Q: An arginine on one of the target's strands lies between the heavy and light chains of this antibody Fv, within reach of both. The target is an O-acyltransferase WSD1-like N-terminal domain-containing protein from Actinomycetota.

Target: MPAERLTALDASFLYLEKPGVHMHVAGLSIFGPREDGTHLTYDDVERVVEARLRLAPRLRRKLLAVPGNISRPVWVDDDRFDLDFHLRRASVPSPGGRFELERAAGRVLSRPLDRTKPLWELYVFEDLAEDRTAVLLKLHHAMADGIGG

Starting Fv: VH: DVQLQESGPSLVKPSQTLSLTCSVTGDSIANNQNSWIRKFPGNRLEYMGYVDEDGLLNYNPSLKSRISITRDTSKNQYYLDLNSVTTEDTATYYCANLQKDYWGQGTLVTVSA VL: DIVLTQSPATLSVTPGNSVSLSCRASQSVLSHLHWYQQKSHESPRLLIKAASTLMSGIPSRFSGSGSGTDFTLSINSVETEDFGMYFCQQDRKTPFTFGGGTKLEIK

Structure prediction before any mutation:
């Protein structure tokens, strides 16, 4: 995704610690407006994610537990894969600054991933202060090991 | 039994803020997606937005410069503020949980000088 | 925005006859299309969830079909209590949208 960051190299990821956080890997990226005055939108992220899904089929796979724990869980295709479950549009309360974004991210990260689905969620926060957009990736450790985070 | 009840003024002057409250009993708003929907004269429905169980917001882009949805989980209430109203905002306003099909009875708000 | 186009705008029917109401989406909503009934002075009521799932308490004369962009609500042997407005609604992509409605009225 070619996106222009606010002072490109100053963008940072937020990793929020919570109960069970060692099972999740989270990354928060914040993007400022592009040079032409446009900004990253949900539709932009959706196009990138759809392209990536064709290149990384593992993102459409879910874990199936083996009864009695006689072997490790296996990855199976999610026949009911719904991108709208995984890629979500969201806003934070006004004024949409760092504090509001961090609170929203904390709430999202406190909810465990749904184990019956592929183990990732991606949130696009539009309408942040200073015309920014944020993208929050929430990913289970098991999924991160398979695709390099 | 789950009940949703809208409350607020029935008449608002142009340029003012329309403010409504949805009071919920029988279920917790903290576990649900809490929506506002309005019905214009002529039977056109518009989905305005929601606040979800994580406190995240989703607004209809046509309203995003004027709308604010908030909640108070301790009172089990959520709220709609619509700024800078015009006569075109005259409608019946519903609070609703679309996933569970719970609706309030609706409240008519008229915007008139 | 996904536009939902309902047809016809008005449907006149003699009780006992069967009807079909159409909803067409401007882009695929997969099965994320729902049907609501709204009678005068009442709140909307969900009839069919996810294109074809009949809600509890809704008479079996109602059924839904379709996927993608073309959807149909069918009512076998219309009863007098069925007259009113019918709306389709999609929740595949935000903003969620409603169709313009079909008025079912007595012929």
């Amino acid at each position: 995704m070619p996106a222009e960051r606010l002072t490109a190299l100053d963008a940072s990821f937020l990793y929020l610690e919570k109960p069970g956080v060692h099972m999740h890997v989270a990354g928060l990226s914040i993007f400022g407006p592009r040079e032409d005055g446009t900004h990253l939108t949900y539709d932009d992220v959706e196009r990138v994610v759809e392209a990536r899904l064709r290149l990384a089929p593992r993102l459409r796979r879910k874990l199936l537990a083996v009864p009695g724990n006689i072997s490790r869980p296996v990855w199976v295709d999610d026949d009911r894969f719904d991108l709208d479950f995984h890629l979500r549009r969201a806003s934070v309360p006004s004024p949409g600054g760092r504090f509001e974004l961090e609170r929203a991210a904390g709430r999202v990260l406190s909810r465990p991933l749904d184990r019956t689905k592929p183990l990732w969620e991606l949130y696009v926060f539009e309408d942040l202060a200073e015309d920014r957009t944020a993208v929050l990736l929430k990913l289970h450790h098991a999924m991160a090991d398979g695709i390099g985070g | 039994d789950v009940q949703l009840q809208e409350s607020g003024p029935s008449l608002v002057k142009p340029s003012q803020t329309l403010s409504l409250t949805c009071s919920v009993t029988g279920d917790s708003i903290a576990n649900n997606q809490n929506s506002w929907i309005r019905k214009f004269p002529g039977n056109r429905l518009e989905y305005m937005g929601y606040v979800d169980e994580d406190g995240l917001l989703n607004y209809n882009p046509s309203l995003k410069s004027r709308i604010s949805i908030t909640r108070d989980t301790s009172k089990n209430q959520y709220y709609l503020d619509l700024n800078s109203v015009t006569t075109e905002d005259t409608a019946t306003y519903y609070c609703a949980n679309l996933q569970k099909d719970y609706w309030g009875q609706g409240t008519l708000v008229t915007v008139s000088a | 925005d996904i536009v939902l186009t309902q047809s016809p705008a008005t449907l006149s029917v003699t009780p006992g006859n069967s009807v079909s109401l159409s909803c067409r989406a401007s882009q695929s909503v997969l099965s994320h299309l729902h049907w609501y009934q709204q009678k005068s002075h009442e709140s909307p009521r969900l009839l069919i969830k996810a294109a074809s799932t009949l809600m509890s308490g809704i008479p079996s004369r109602f059924s839904g079909s379709g996927s993608g962009t073309d959807f149909t609500l069918s009512i076998n042997s219309v009863e007098t209590e069925d007259f009113g407005m019918y709306f389709c609604q999609q929740d595949r992509k935000t903003p969620f949208t409603f169709g313009g409605g079909t008025k079912l009225e007595i012929k």

How do they meet?

A: Every structure and outcome here comes from computational prediction and assessment of the interface, not from measurement. Numbering is sequential along each chain, and antibody residues are marked heavy or light.

That arginine, target Arg89, hydrogen-bonds with heavy Asn58 and light Thr94. Heavy Leu56 rests in a hydrophobic patch, and heavy Leu57 pairs backbones with target Ser91. Salt bridges join heavy Asp54 to target Arg111, heavy Lys64 to target Asp127, light Lys93 to target Glu46, and light Arg92 to target Asp82 and Asp84. Each variant is compared with the template, the best design so far.

Q: What comes of heavy p.Glu53Gln with light p.Leu30Ile/p.Ser31Asp?

A: Predicted affinity is higher, and all three edits enter the template. In CDR-H2, heavy Gln53 lies against target Arg111, where glutamate has no lasting contact. In CDR-L1, light Asp31 grazes target Arg80, while light position 30 stays uninvolved. This variant cannot separate their contributions.

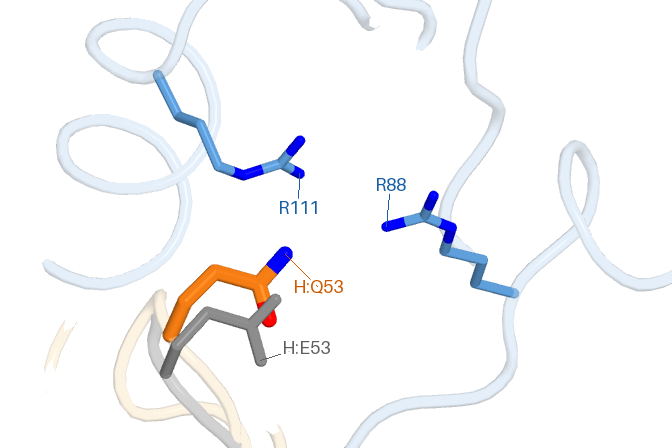
Heavy p.Glu53Gln near target Arg88 and Arg111, with the old side chain gray, the new one orange and target residues blue. Each close-up shows one of several predicted models, with close polar atoms joined by dashes; the text follows the consensus of the predictions, so the two can differ.

Q: And heavy p.Gln53Glu/p.Gly55Leu with light p.Ile30Leu?

A: It underperforms in silico, with no reliable binding pose. Of the three replaced residues, only heavy Gln53 has a steady partner, target Arg111. Replacing glycine might also strain CDR-H2.

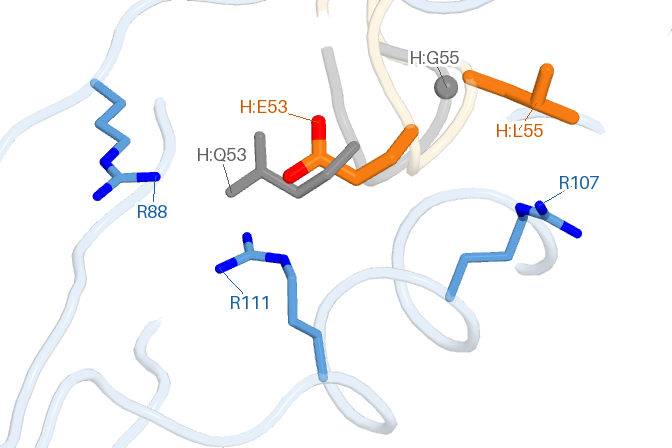
Heavy p.Gln53Glu/p.Gly55Leu near target Arg88, Arg107 and Arg111.

Q: What about heavy p.Tyr50Phe with light p.Asp31Asn/p.Arg92Ile?

A: Predicted affinity is far lower, and the pose is uncertain. Isoleucine cannot keep the CDR-L3 salt bridge from light Arg92 to target Asp84. The other edits remove a hydroxyl near target Arg89 and a charge near target Arg80, so the blame may be shared.

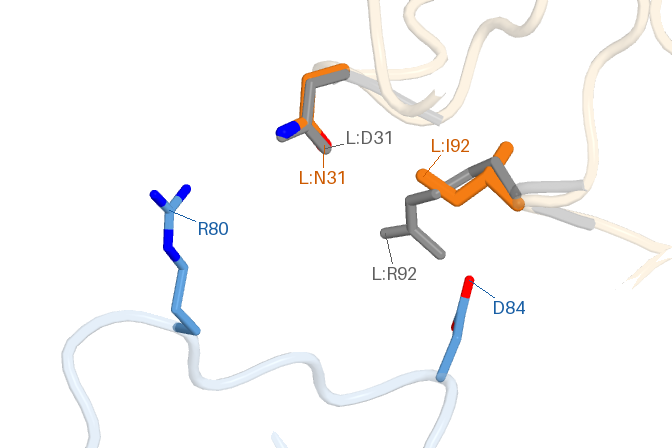
Light p.Asp31Asn/p.Arg92Ile laid onto the template's pose, near target Arg80 and Asp84.

Q: How does heavy p.Tyr50Phe/p.Leu56Asp fare?

A: It underperforms badly in silico and cannot be placed with confidence. In the template, heavy Leu56 nestles among target Ala90, Val108, Tyr123 and Phe125. Burying a carboxylate there is probably costly, though the tyrosine edit may contribute.

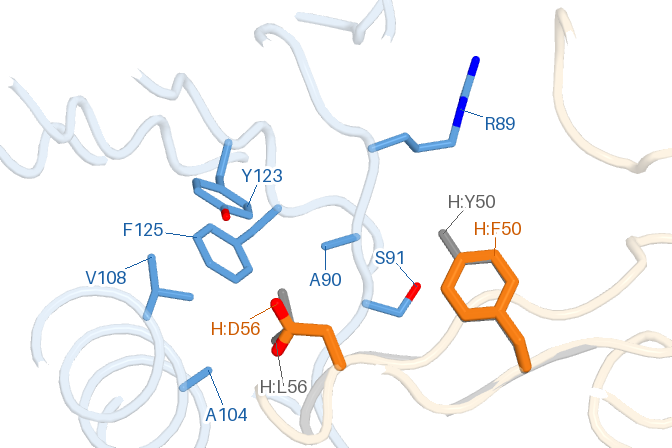
Heavy p.Tyr50Phe/p.Leu56Asp laid onto the template's pose, near target Arg89, Ala90, Val108, Tyr123 and Phe125.

Q: And heavy p.Tyr50Leu alone?

A: Predicted affinity is much lower, with no trustworthy pose. Heavy Tyr50 only brushes target Arg89, too little to explain the drop. Its ring may support the surrounding loops.

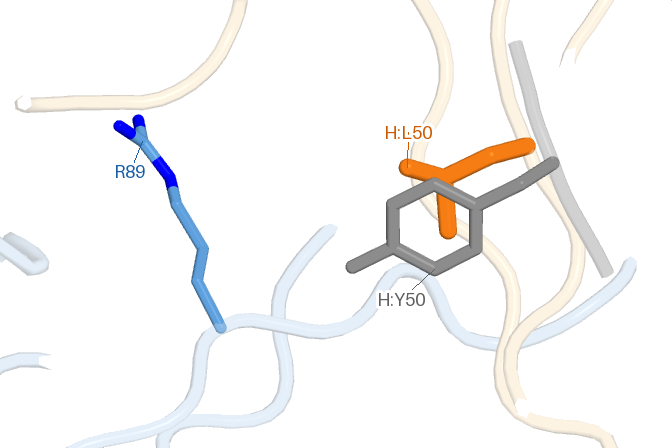
Heavy p.Tyr50Leu beside target Arg89.

Q: What happens with heavy p.Tyr50Phe/p.Leu57Phe/p.Asn58Asp?

A: In silico it underperforms by a wide margin, and its placement is unresolved. The template's heavy Leu57 packs and pairs backbones with target Ser91, while the other two residues skim target Arg89. A bulky ring could disturb that pairing, but no edit is isolated.

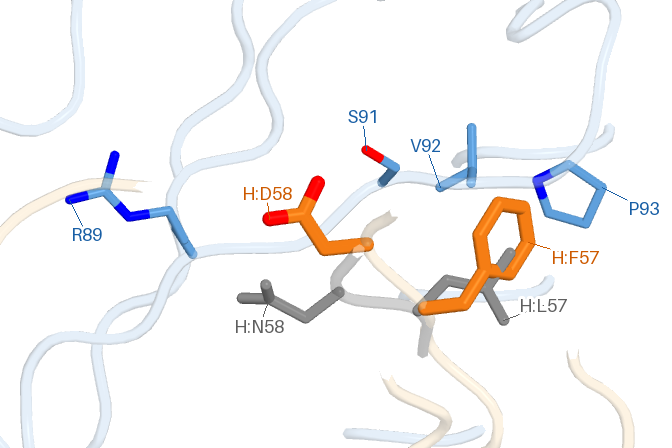
Heavy p.Leu57Phe/p.Asn58Asp near target Arg89, Ser91, Val92 and Pro93.

Q: What does heavy p.Asn58Glu do?

A: It lowers predicted affinity. Heavy Asn58 sits at the edge of target Arg89, so an acid looks attractive, yet no dependable pose emerges. A nearby opposite charge does not guarantee a salt bridge.

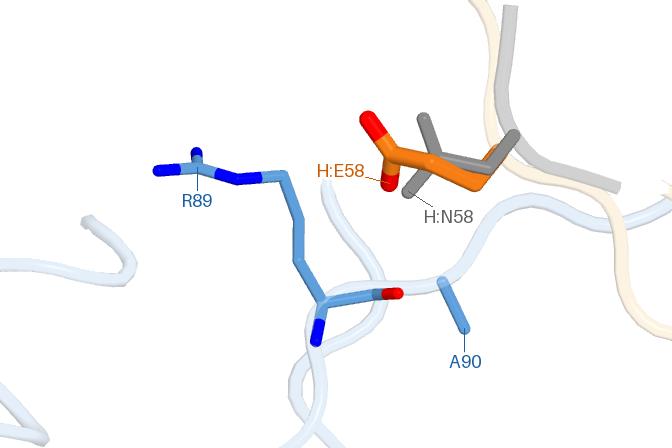
Heavy p.Asn58Glu beside target Arg89 and Ala90.

Q: And light p.Asp31Arg?

A: This variant strongly underperforms in silico. Light Asp31 makes glancing contact with target Arg80, so reversing its charge plausibly brings repulsion, although the new pose is too uncertain to show it.

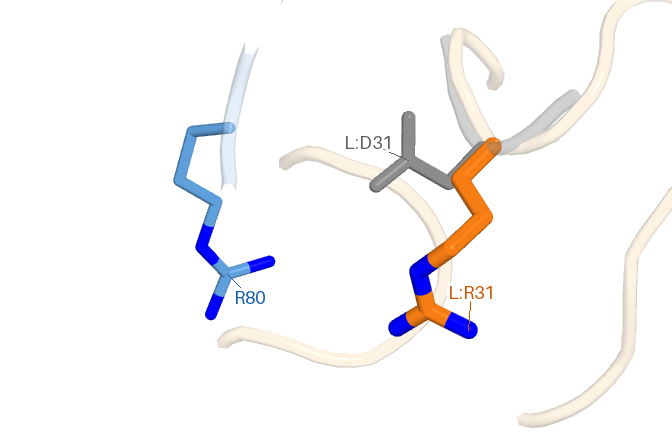
Light p.Asp31Arg laid onto the template's pose, beside target Arg80.

Q: How about heavy p.Asn58Tyr?

A: Predicted affinity is far lower, without a convincing pose. Asparagine's faint contact with target Arg89 explains little, but glutamate and tyrosine are both larger, which suggests limited room.

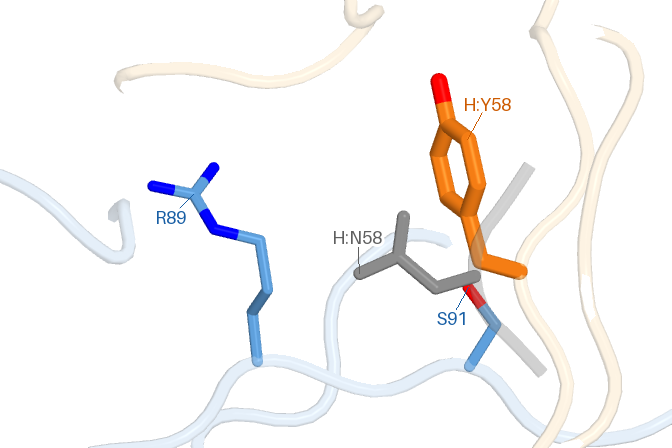
Heavy p.Asn58Tyr near target Arg89 and Ser91.

Q: What about light p.Phe96Tyr?

A: It outperforms in silico and joins the template. Neither ring at this CDR-L3 position steadily touches the target, so contacts do not explain the gain. The hydroxyl might help organize the antibody's own loops.

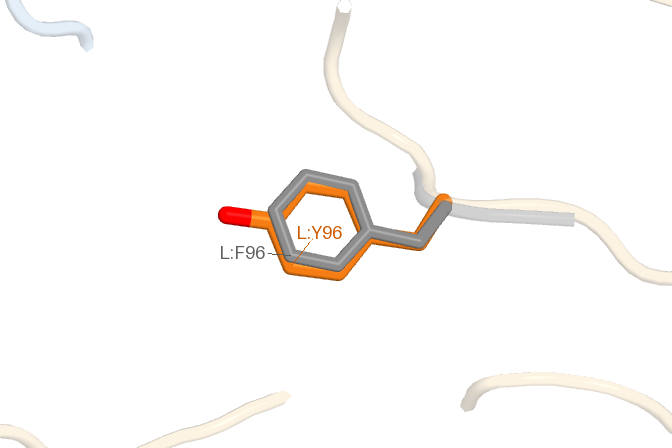
Light p.Phe96Tyr, with no target residue close enough to draw.

Q: And heavy p.Gln53Glu by itself?

A: Predicted affinity is lower, so glutamine stays. Both side chains lie against target Arg111, and heavy Asp54 even gains a backbone hydrogen bond to target Arg107. The contacts leave the loss unexplained, though a second acid beside heavy Asp54 may be unfavorable.

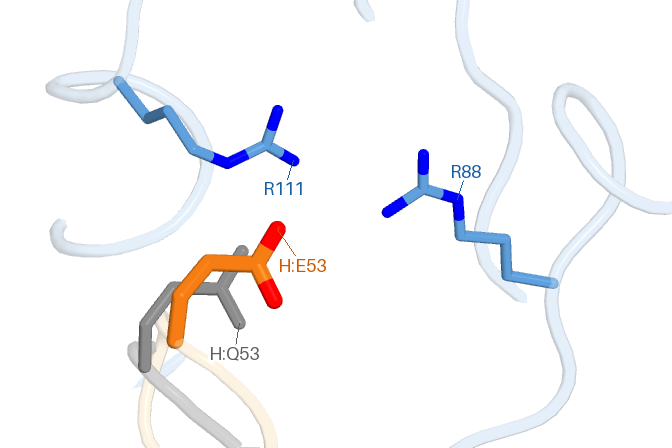
Heavy p.Gln53Glu near target Arg88 and Arg111.

Q: What follows from heavy p.Tyr50Leu/p.Leu57Thr with light p.Asp91Asn?

A: Much lower predicted affinity, and an unsettled pose. The variant puts a beta-branched residue opposite target Ser91 and neutralizes light Asp91, which grazes target Asp84. Heavy p.Tyr50Leu is already damaging alone, so neither companion can be judged.

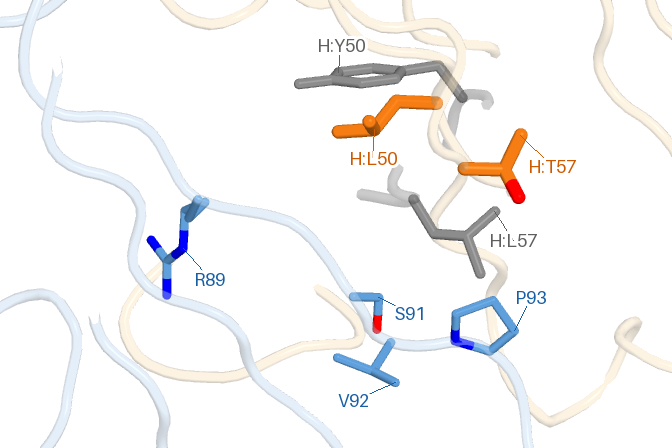
Heavy p.Tyr50Leu/p.Leu57Thr near target Arg89, Ser91, Val92 and Pro93.

Q: And heavy p.Leu57Ser?

A: It underperforms severely in silico, leaving no credible pose. Serine could in principle keep the backbone bond to target Ser91, so leucine's side-chain packing probably helps hold that pairing in place.

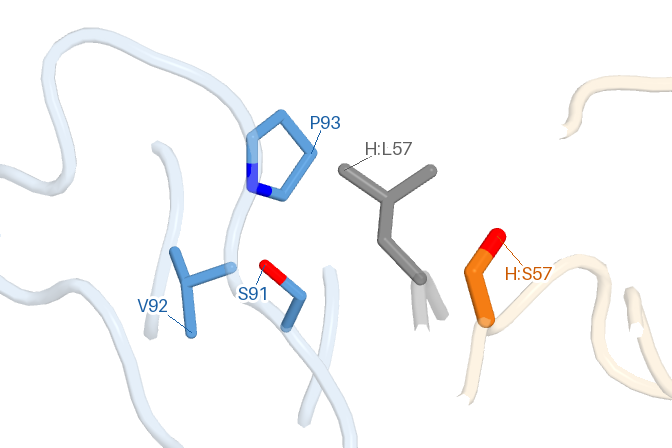
Heavy p.Leu57Ser beside target Ser91, Val92 and Pro93.

Q: How does light p.Arg92His/p.Pro95Lys fare?

A: Predicted affinity is far higher, and both edits are carried forward. Light position 92 trades its salt bridge in the template, with target Asp82, for a hydrogen bond to target Asp84. Light Lys95 lies against target Arg89 despite their like charges, where proline has no steady contact.

Elsewhere, light His32 gains packing and a hydrogen bond with target Asp84, and light Lys93 reaches target Tyr42. Heavy Asn58 loses a hydrogen bond to the target Arg89 backbone. Removing proline and shortening the arginine may let CDR-L3 settle closer, but the credit belongs to the pair.

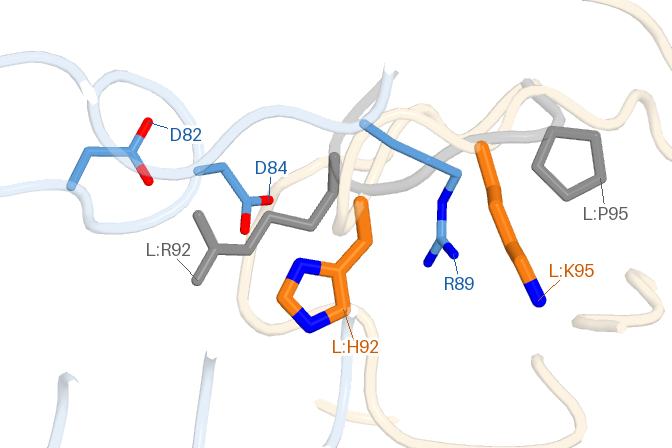
Light p.Arg92His/p.Pro95Lys near target Asp82, Asp84 and Arg89.

Q: What about heavy p.Gly55Ala with light p.Lys95Pro/p.Tyr96Phe?

A: It greatly underperforms in silico. Heavy Ala55 meets target Arg107, whereas glycine skims target Pro93. Heavy Asn58 regains its bond, and light Lys93 adds packing with target Asp84. However, light position 95 lets go of target Arg89, light His32 loses its bond to target Asp84, and heavy Leu57 and Lys64 lose packing with target Pro93 and Asp127, respectively. Light position 96 remains out of contact. The light reversions plausibly matter, but so might the alanine.

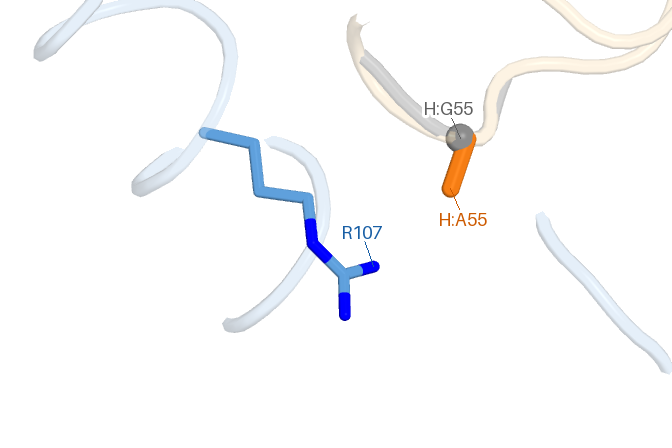
Heavy p.Gly55Ala beside target Arg107.

Q: And heavy p.Gln53Glu with light p.Thr94Tyr?

A: Predicted affinity is essentially unchanged, and the template stands. Light Tyr94 spreads across target Asp84, Arg88 and Arg89, hydrogen-bonding to the target backbone at Asp84 where threonine uses Arg89. Heavy Glu53 hardly reaches target Arg111, and heavy Leu56 and Leu57 lose packing with target Val108 and Pro93, respectively. Tyrosine may offset the glutamate's cost, but it is untested alone.

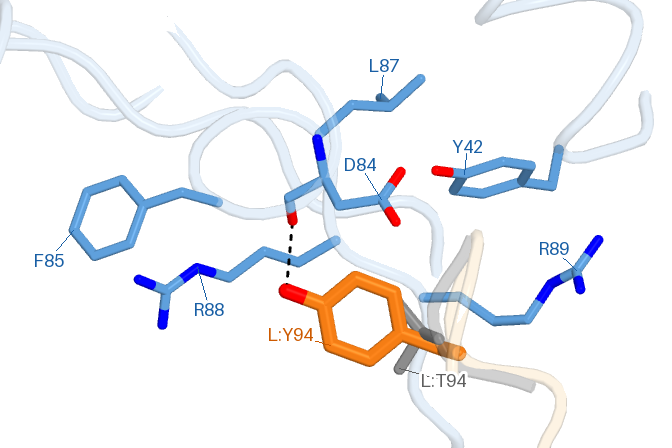
Light p.Thr94Tyr near target Tyr42, Asp84, Arg88 and Arg89.

Q: Which design is best overall?

A: The one carrying heavy p.Glu53Gln and light p.Leu30Ile/p.Ser31Asp/p.Arg92His/p.Pro95Lys/p.Phe96Tyr. Its predicted affinity is far higher than the starting design's, and its interface is modelled with confidence.

Final Fv: VH: DVQLQESGPSLVKPSQTLSLTCSVTGDSIANNQNSWIRKFPGNRLEYMGYVDQDGLLNYNPSLKSRISITRDTSKNQYYLDLNSVTTEDTATYYCANLQKDYWGQGTLVTVSA VL: DIVLTQSPATLSVTPGNSVSLSCRASQSVIDHLHWYQQKSHESPRLLIKAASTLMSGIPSRFSGSGSGTDFTLSINSVETEDFGMYFCQQDHKTKYTFGGGTKLEIK

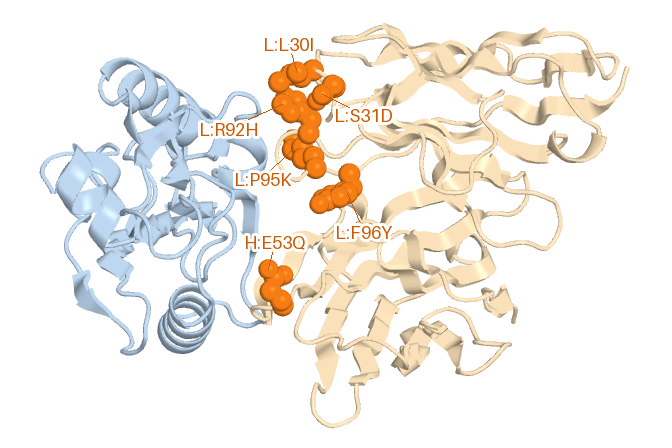
The whole final complex, with the target pale blue, the binder pale orange and side chains that differ from the start as orange spheres.

Q: What does this target want from a binder?

A: On the heavy chain, the predictions favor hydrophobic Leu56 in the patch formed by target Ala90, Val108, Tyr123 and Phe125, and Leu57 paired with target Ser91. Near target Arg111, they favor neutral heavy Gln53 beside the salt-bridging heavy Asp54. Near target Arg89, they favor aromatic heavy Tyr50 and compact heavy Asn58.

On the light chain, they favor His32 and His92 as hydrogen-bonding partners for target Asp84, Lys93 opposite target Glu46, and Thr94 and Lys95 along target Arg89. Light Tyr96 appears to help indirectly.

They argue against serine at heavy 57, leucine at heavy 50, larger residues at heavy 58 and arginine at light 31. Combined edits also caution against charging heavy 56 or replacing heavy Gly55. Around this target's arginines, modelled fit seems a better guide than charge alone.